The target was an HTH LytTR-type domain-containing protein from a Bacteroidales bacterium: MKNEDHFDINYFANCGKIVYCEADGSYSDIIFLNGKKHKISKNLIQISMHLPRDVFFRCHRSFLINTFRITGFDIINRTILLDGKYEVPISSGKLKKIDCKISEFTKYKIINMIRQEHDI

The starting design was a 72-residue minibinder: PSLMTRYLDELEELLEEAKRVGATDVLTMIYQFRVILSRFKSDEERREFFEKNREFIEEFKESLREDIEEAQ

The predicted pose of the binder on its target:
């Protein structure tokens, strides 16, 4: 019996260390702080059921992100920057929902690519 | 003082230290956390969020402290 039948909420006991999850075919990659990656045989819906819904957000069909780790936002290219280095896409249907979760400081932070500095 | 109050006081201290050392990603993440908190409709909902996600919130705080140390 492999861990698929015994996947439980304690597997995510360290969910505070998750930066984002990415769908990869029949698997998903979970990216942790410090860049550690863990591949599991679960889809993003199954993973999200074990994570705080007020914190994790399905910004794209292939990405589930920790909104506490957002460090940048590019509305023109529809991407989110996590931990200063991971660029993740946002589907167009999610833009309004993610916009209300992003601080004004993040939207205008000078270190992001200059794409919409005068258009909002 | 409540757990929520102590946590928020600790975040304020981290914010000031992040400003001092120029850890702009930490500033961004603290402001993001404040935005998430501001979306709750009541103090009761905020307390519930802290209770349900205690371990997550503690890990977030500790990760910010580590990020500040790395920025020095």

The site centred on target Phe68, which met binder Phe33, Ile36, Phe56 and Phe60. The binder's second helix also reached target Thr71 and the stretch from Lys101 to Lys109, while its third helix lay against target Cys15 to Lys17, Pro52, Val55 and Arg69. All structures and effects reported here came from computational assessment of the interface, not from measurement.

The first candidate, with tryptophan in place of binder Phe33 and threonine in place of Asn53, was predicted to diminish binding sharply. The original residues had rested against target Phe68 and Pro52, respectively. The mutant could not be placed reliably on the target. The larger ring may have crowded Phe68, but the two mutations were not separated.

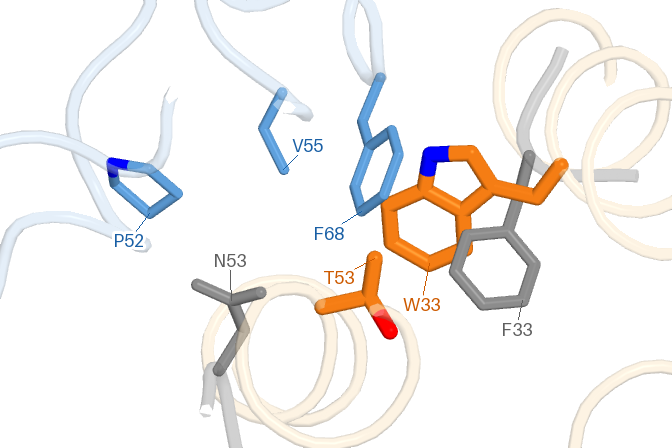
Tryptophan in place of binder Phe33 and threonine in place of Asn53 are overlaid on the earlier pose near target Pro52, Val55 and Phe68, with old side chains gray, new ones orange and target residues blue. These views use one predicted model apiece and draw its polar contacts as dashes; some don't hold up in repeat predictions, and the text doesn't count them.

Valine in place of binder Phe56 was predicted to diminish binding greatly. From the third helix, the phenylalanine had spanned target Cys15, Gly16, Val55, Phe56 and Phe68. No dependable complex emerged with valine, which was probably too short to fill this largely nonpolar patch and is also less suited to a helix.

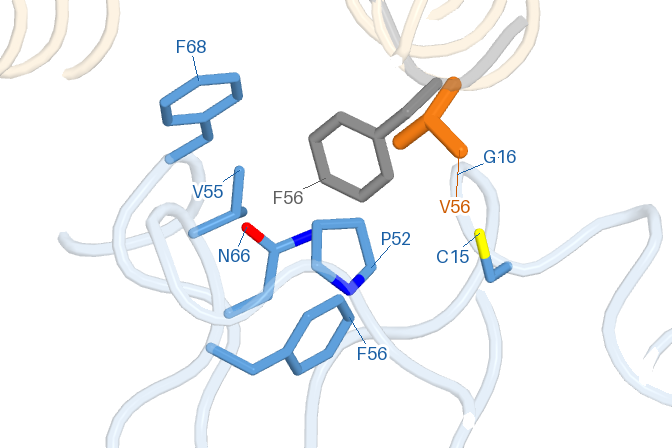
Valine in place of binder Phe56 is overlaid on the earlier pose among target Cys15, Gly16, Val55, Phe56 and Phe68.

With glutamate in place of binder Asp25 and methionine in place of Gln32, predicted binding fell steeply, and the binder's position became uncertain. Both sat in the second helix, where Asp25 had formed a salt bridge with target Lys109, and Gln32 had hydrogen-bonded to target Ser103 and the backbone of Lys101. Glutamate kept the charge, whereas methionine lacked the amide, so lost hydrogen bonds were a plausible but unproven cause.

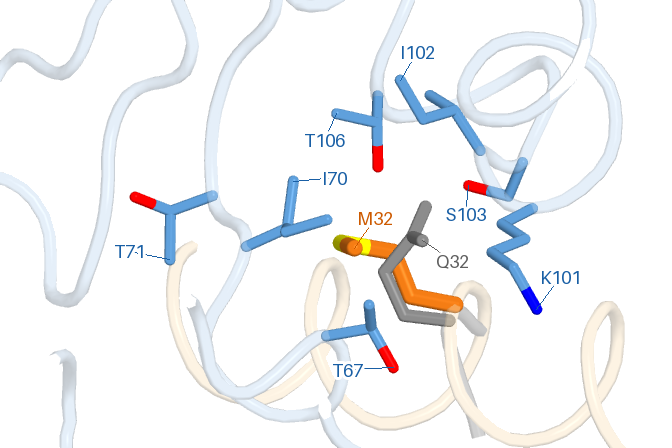
Methionine in place of binder Gln32 is overlaid on the earlier pose near target Ile70, Lys101, Ile102 and Ser103.

Proline in place of binder Arg39, together with methionine in place of Phe40, was predicted to diminish binding severely. Arg39 had stood near the similarly charged target Lys101, and Phe40, in the following loop, had touched target Asp54. The new contacts could not be established. Proline may have distorted the end of the second helix, outweighing any relief of charge repulsion.

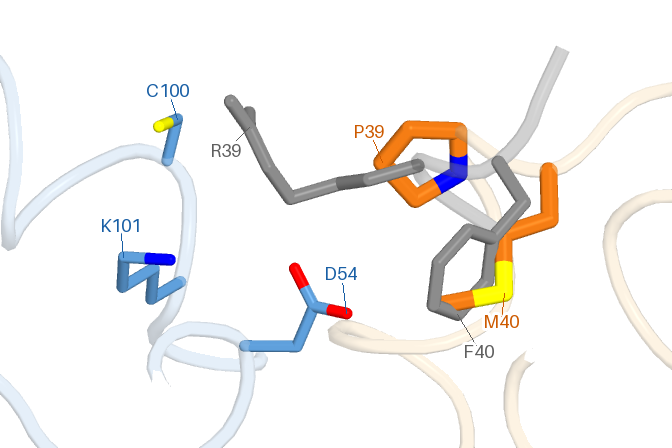
Proline in place of binder Arg39 and methionine in place of Phe40 are overlaid on the earlier pose beside target Asp54, Cys100 and Lys101.

A candidate carrying leucine in place of binder Phe40 and tyrosine in place of Glu59 showed a large drop in predicted binding. Phe40 had adjoined target Asp54, and Glu59, in the third helix, had lain against target Gly16 and Lys17. A bulky ring might fit poorly so near the target backbone, but without a trustworthy structure or separate tests, neither mutation could be blamed.

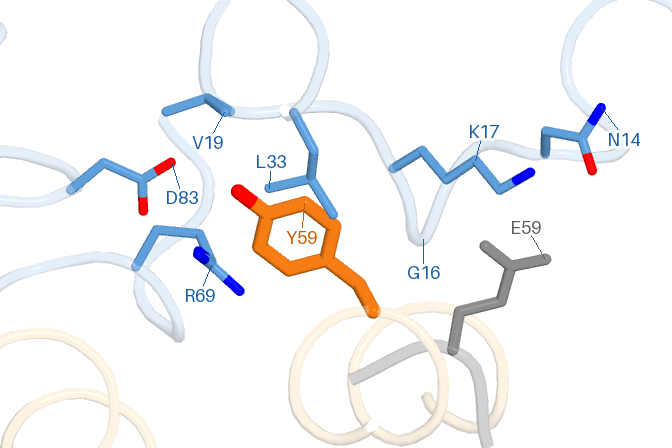
Tyrosine in place of binder Glu59 is overlaid on the earlier pose near target Asn14, Gly16 and Lys17.

Tryptophan in place of binder Met29 was predicted to diminish binding markedly. Methionine had extended from the second helix across target Arg69 and Thr71, and its replacement left the binding arrangement unresolved. This surface seemed to accommodate a slender, flexible chain more readily than a broad, rigid ring.

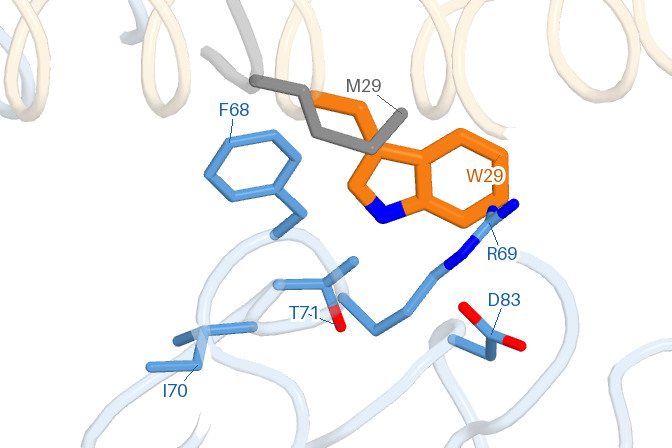
Tryptophan in place of binder Met29 is shown with target Phe68, Arg69, Thr71 and Asp83.

Predicted binding was greatly diminished by tyrosine in place of binder Phe33. The mutation added only a hydroxyl to the ring that had met target Phe68, yet the binder no longer had a well-defined placement. The position probably lacked either room for that group or a hydrogen-bond partner to offset its burial.

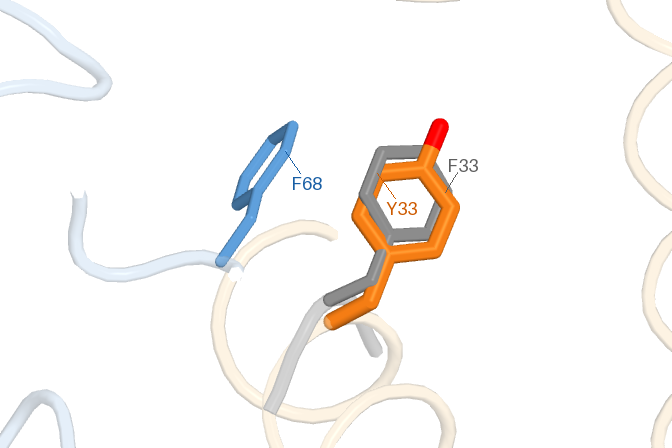
Tyrosine in place of binder Phe33 is overlaid on the earlier pose next to target Phe68.

Glutamine in place of binder Glu59 was predicted to boost binding. Glutamate had simply leaned on target Gly16 and Lys17. Glutamine kept those contacts, touched target Asn14 and hydrogen-bonded to the backbone of Ala13 and Gly16. Unlike a carboxylate, an amide can donate hydrogen bonds to backbone carbonyls, which likely explained the gain. Elsewhere, binder Met29, Ile36 and Phe56 picked up target Asp83, Lys101 and Pro52, respectively. This candidate replaced the starting sequence as the best design so far.

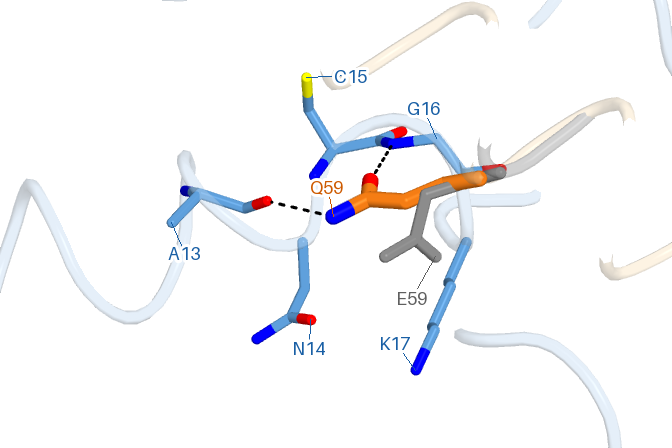
Glutamine in place of binder Glu59 is shown with target Ala13 through Lys17.

On that background, glycine in place of binder Arg39 and aspartate in place of Phe49 were predicted to diminish binding strongly. Arg39 had touched target Cys100, and Phe49, in the third helix, had covered target Asp54 and Val55. No reliable arrangement was found for the mutant. Aspartate could have repelled Asp54 while uncovering Val55, and glycine could have loosened the second helix.

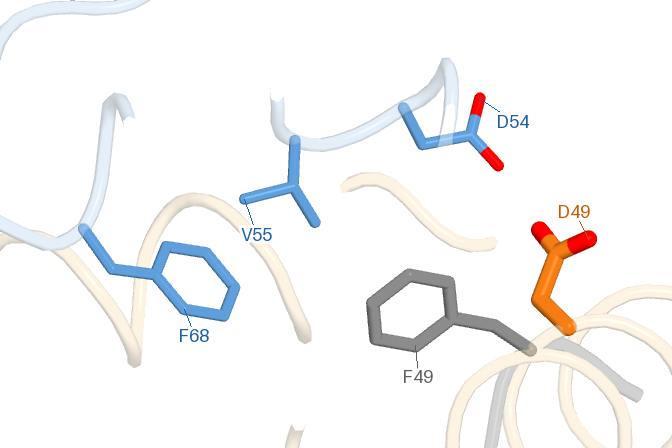
Aspartate in place of binder Phe49 is overlaid on the earlier pose near target Asp54, Val55 and Phe68.

Isoleucine in place of binder Leu27, combined with phenylalanine in place of Tyr31, boosted predicted binding. Both second-helix positions contacted target Phe105 before and after, while binder Thr24 newly reached target Met113 and binder Gln32 reached target Phe68. Altered branching and removal of the hydroxyl may have made a better nonpolar seat for Phe105, although the contribution of each was unknown. Both mutations were carried forward.

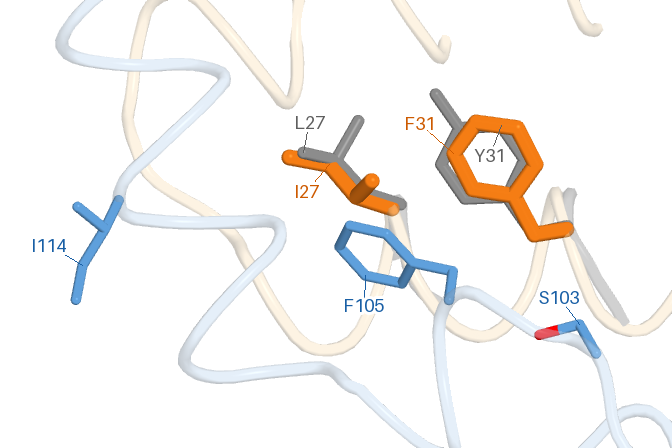
Phenylalanine in place of binder Tyr31 and isoleucine in place of Leu27 are shown with target Ser103, Phe105 and Ile114.

The next candidate had leucine back in place of binder Ile27 and asparagine in place of Gln59, a pairing predicted to diminish binding sharply. Leucine made no consistent contact where isoleucine had met target Phe105. Asparagine kept the hydrogen bond to the target Ala13 backbone but lost the one to Gly16, along with contacts to Asn14 and Lys17. The shorter amide apparently lacked reach, though weakening at either position could have driven the decline.

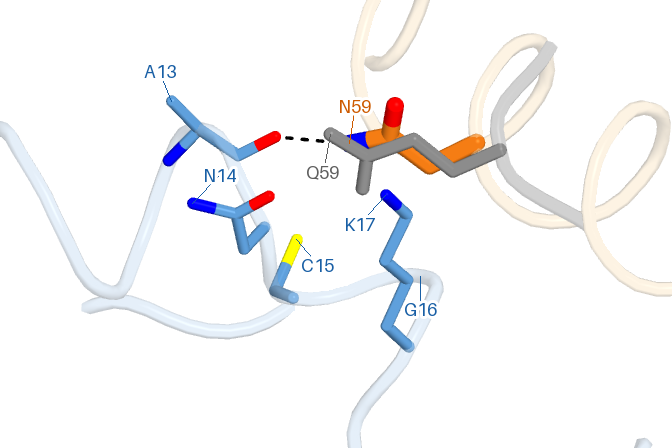
Asparagine in place of binder Gln59 is shown with target Ala13 through Lys17.

Valine in place of binder Phe56, now tested in the best design so far, was again predicted to diminish binding greatly. The ring had occupied its original patch, with target Pro52 added, and valine once more left the complex ill defined. The improvements elsewhere evidently could not compensate for losing this large side chain.

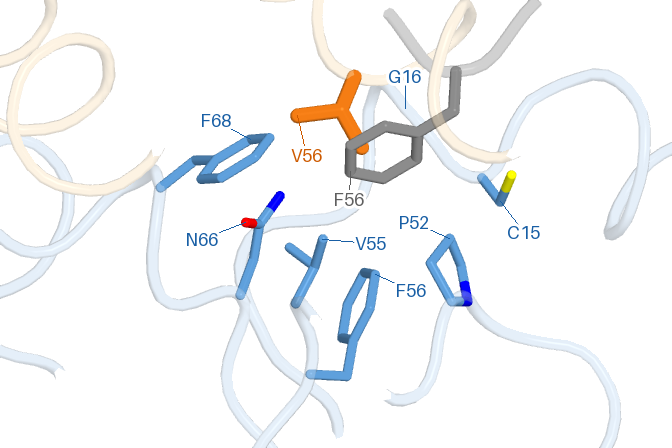
Valine in place of binder Phe56 is overlaid on the earlier pose near target Cys15, Pro52, Val55, Phe56 and Phe68.

A large loss of predicted binding followed the introduction of aspartate in place of binder Phe31. Aspartate traded contact with target Phe105 for a hydrogen bond to target Ser103, and binder Ile27 and Thr28 also lost hold of Phe105. Even with an added hydrogen bond from binder Arg39 to the target Cys100 backbone, the polar gains appeared insufficient to repay the lost hydrophobic packing.

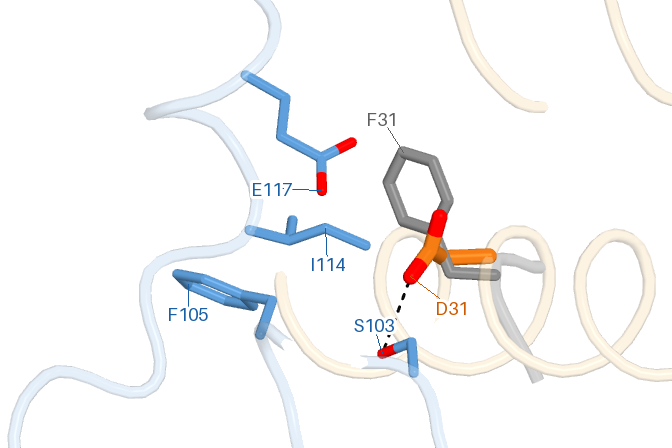
Aspartate in place of binder Phe31 is shown with target Ser103, Phe105, Ile114 and Glu117.

Leucine in place of binder Phe33 was predicted to boost binding, and it was retained in the best design so far. Leucine still touched target Phe68, while binder Thr24 lost target Met113 and binder Phe49 lost target Phe68, so the contacts alone did not explain the gain. Taken with the tyrosine and tryptophan candidates, the result suggested a confined space suited to a compact nonpolar side chain.

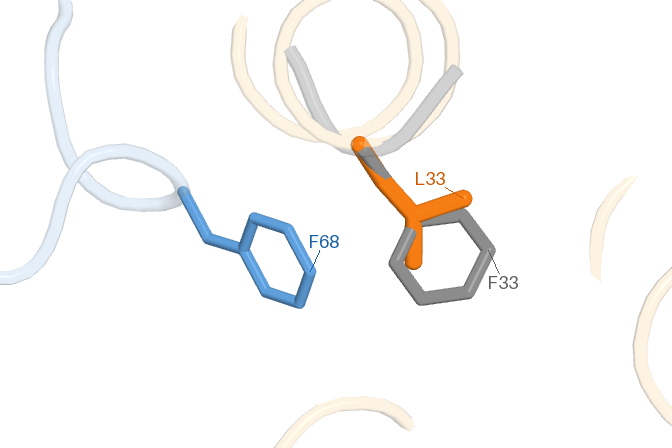
Leucine in place of binder Phe33 is shown beside target Phe68.

Together, tyrosine in place of binder Phe60 and glutamine in place of Ser63 were predicted to diminish binding severely. In the third helix, Phe60 had lain against target Phe68 and Arg69, and Ser63 had hydrogen-bonded to Arg69. The binder shifted, leaving tyrosine only grazing target Phe12, Ala13 and Gly16, and glutamine brushing Lys17. Binder Gln32 also lost its contact with target Ile70 and its bond to the Lys101 backbone. Either enlarged side chain may have been too bulky for the original fit.

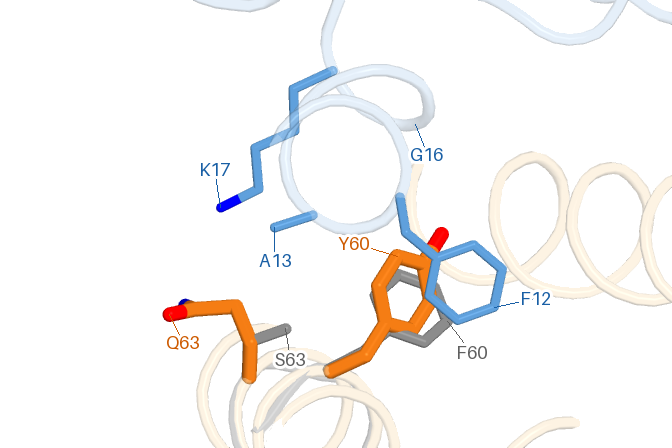
Tyrosine in place of binder Phe60 and glutamine in place of Ser63 are shown near target Phe12, Ala13, Gly16 and Lys17, with the old binder overlaid on the new pose.

With histidine in place of binder Val35 and lysine in place of Arg39, predicted binding rose. Near the end of the second helix, valine had been touching only target Ser103. Histidine lay along target Lys101, Ile102 and Ser103 and hydrogen-bonded to the Cys100 backbone. Lysine made only glancing contact with Cys100 and, though still positive, lacked arginine's close approach to Lys101. Broader contact, reduced repulsion or both may have helped, and the pair was carried forward.

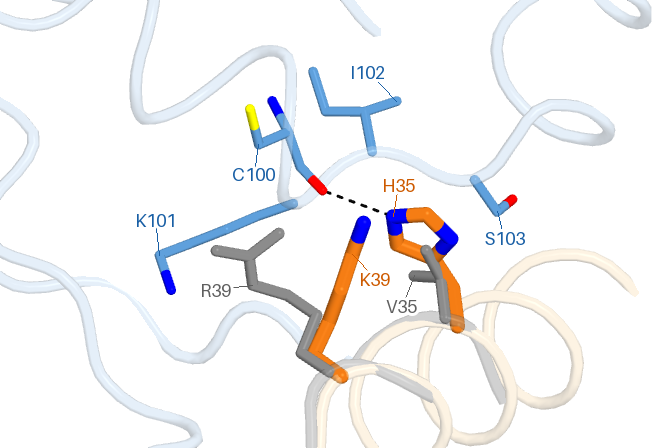
Histidine in place of binder Val35 and lysine in place of Arg39 are shown with target Cys100 through Ser103.

Asparagine in place of binder Met29 and lysine in place of Phe60 were predicted to diminish binding greatly. Both original residues had covered target Phe68 and Arg69, with Met29 also reaching target Thr71, and the mutant yielded no credible complex. The polar replacements probably stripped nonpolar cover from Phe68, and lysine may also have been repelled by Arg69.

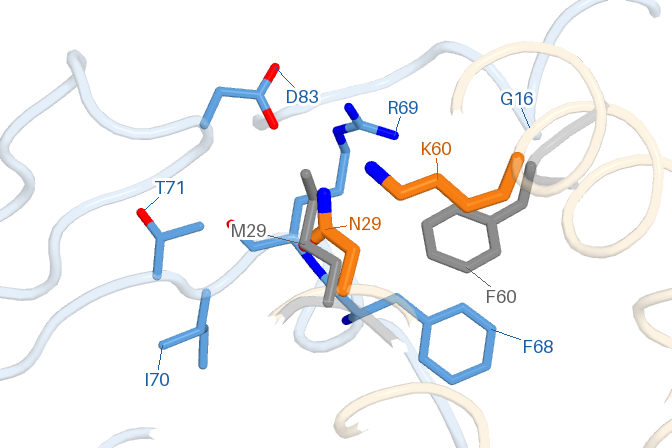
Asparagine in place of binder Met29 and lysine in place of Phe60 are overlaid on the earlier pose near target Phe68, Arg69 and Thr71.

The best design overall carried Ile27, Phe31, Leu33, His35, Lys39 and Gln59. Its interface was modelled with confidence, and it was predicted to bind far better than the starting design.

Its sequence was: PSLMTRYLDELEELLEEAKRVGATDVITMIFQLRHILSKFKSDEERREFFEKNREFIEQFKESLREDIEEAQ

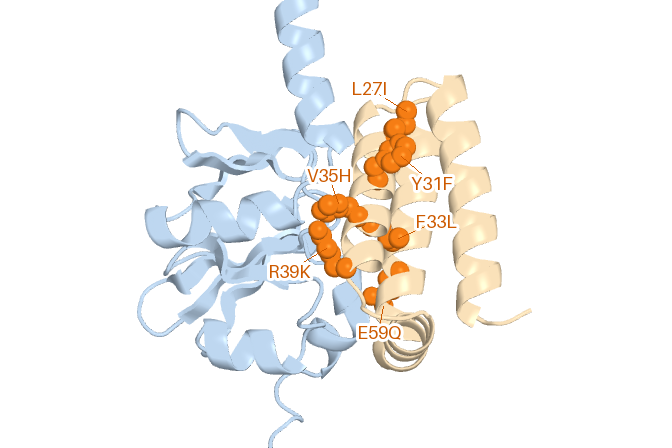
The whole final complex is shown with the target pale blue, the binder pale orange and side chains that differ from the start as orange spheres.

Overall, the predictions favored a nonpolar core around target Phe68, built from a large aromatic ring at binder position 56, phenylalanine at 60, flexible methionine at 29 and compact leucine at 33. They also favored a second hydrophobic patch, with binder Ile27 and Phe31 against target Phe105. Around these patches, the preferred polar side chains reached the target backbone: binder Gln59 at target Ala13, Cys15 and Gly16, binder Gln32 at target Thr67, Lys101 and Ser103, and binder His35, introduced alongside Lys39, at target Cys100. Binder Ser63 and Asp67 held target Arg69 through a hydrogen bond and a salt bridge.

The predictions most clearly disfavored shrinking binder position 56 to valine, adding bulk at 29, adding a hydroxyl to the ring at 33 and placing a negative charge at 31. Paired mutations argued less directly against charges at 49 or 60, larger residues at 60 and 63, loss of the amide at 32, a shorter amide at 59 and helix-breaking residues at 39.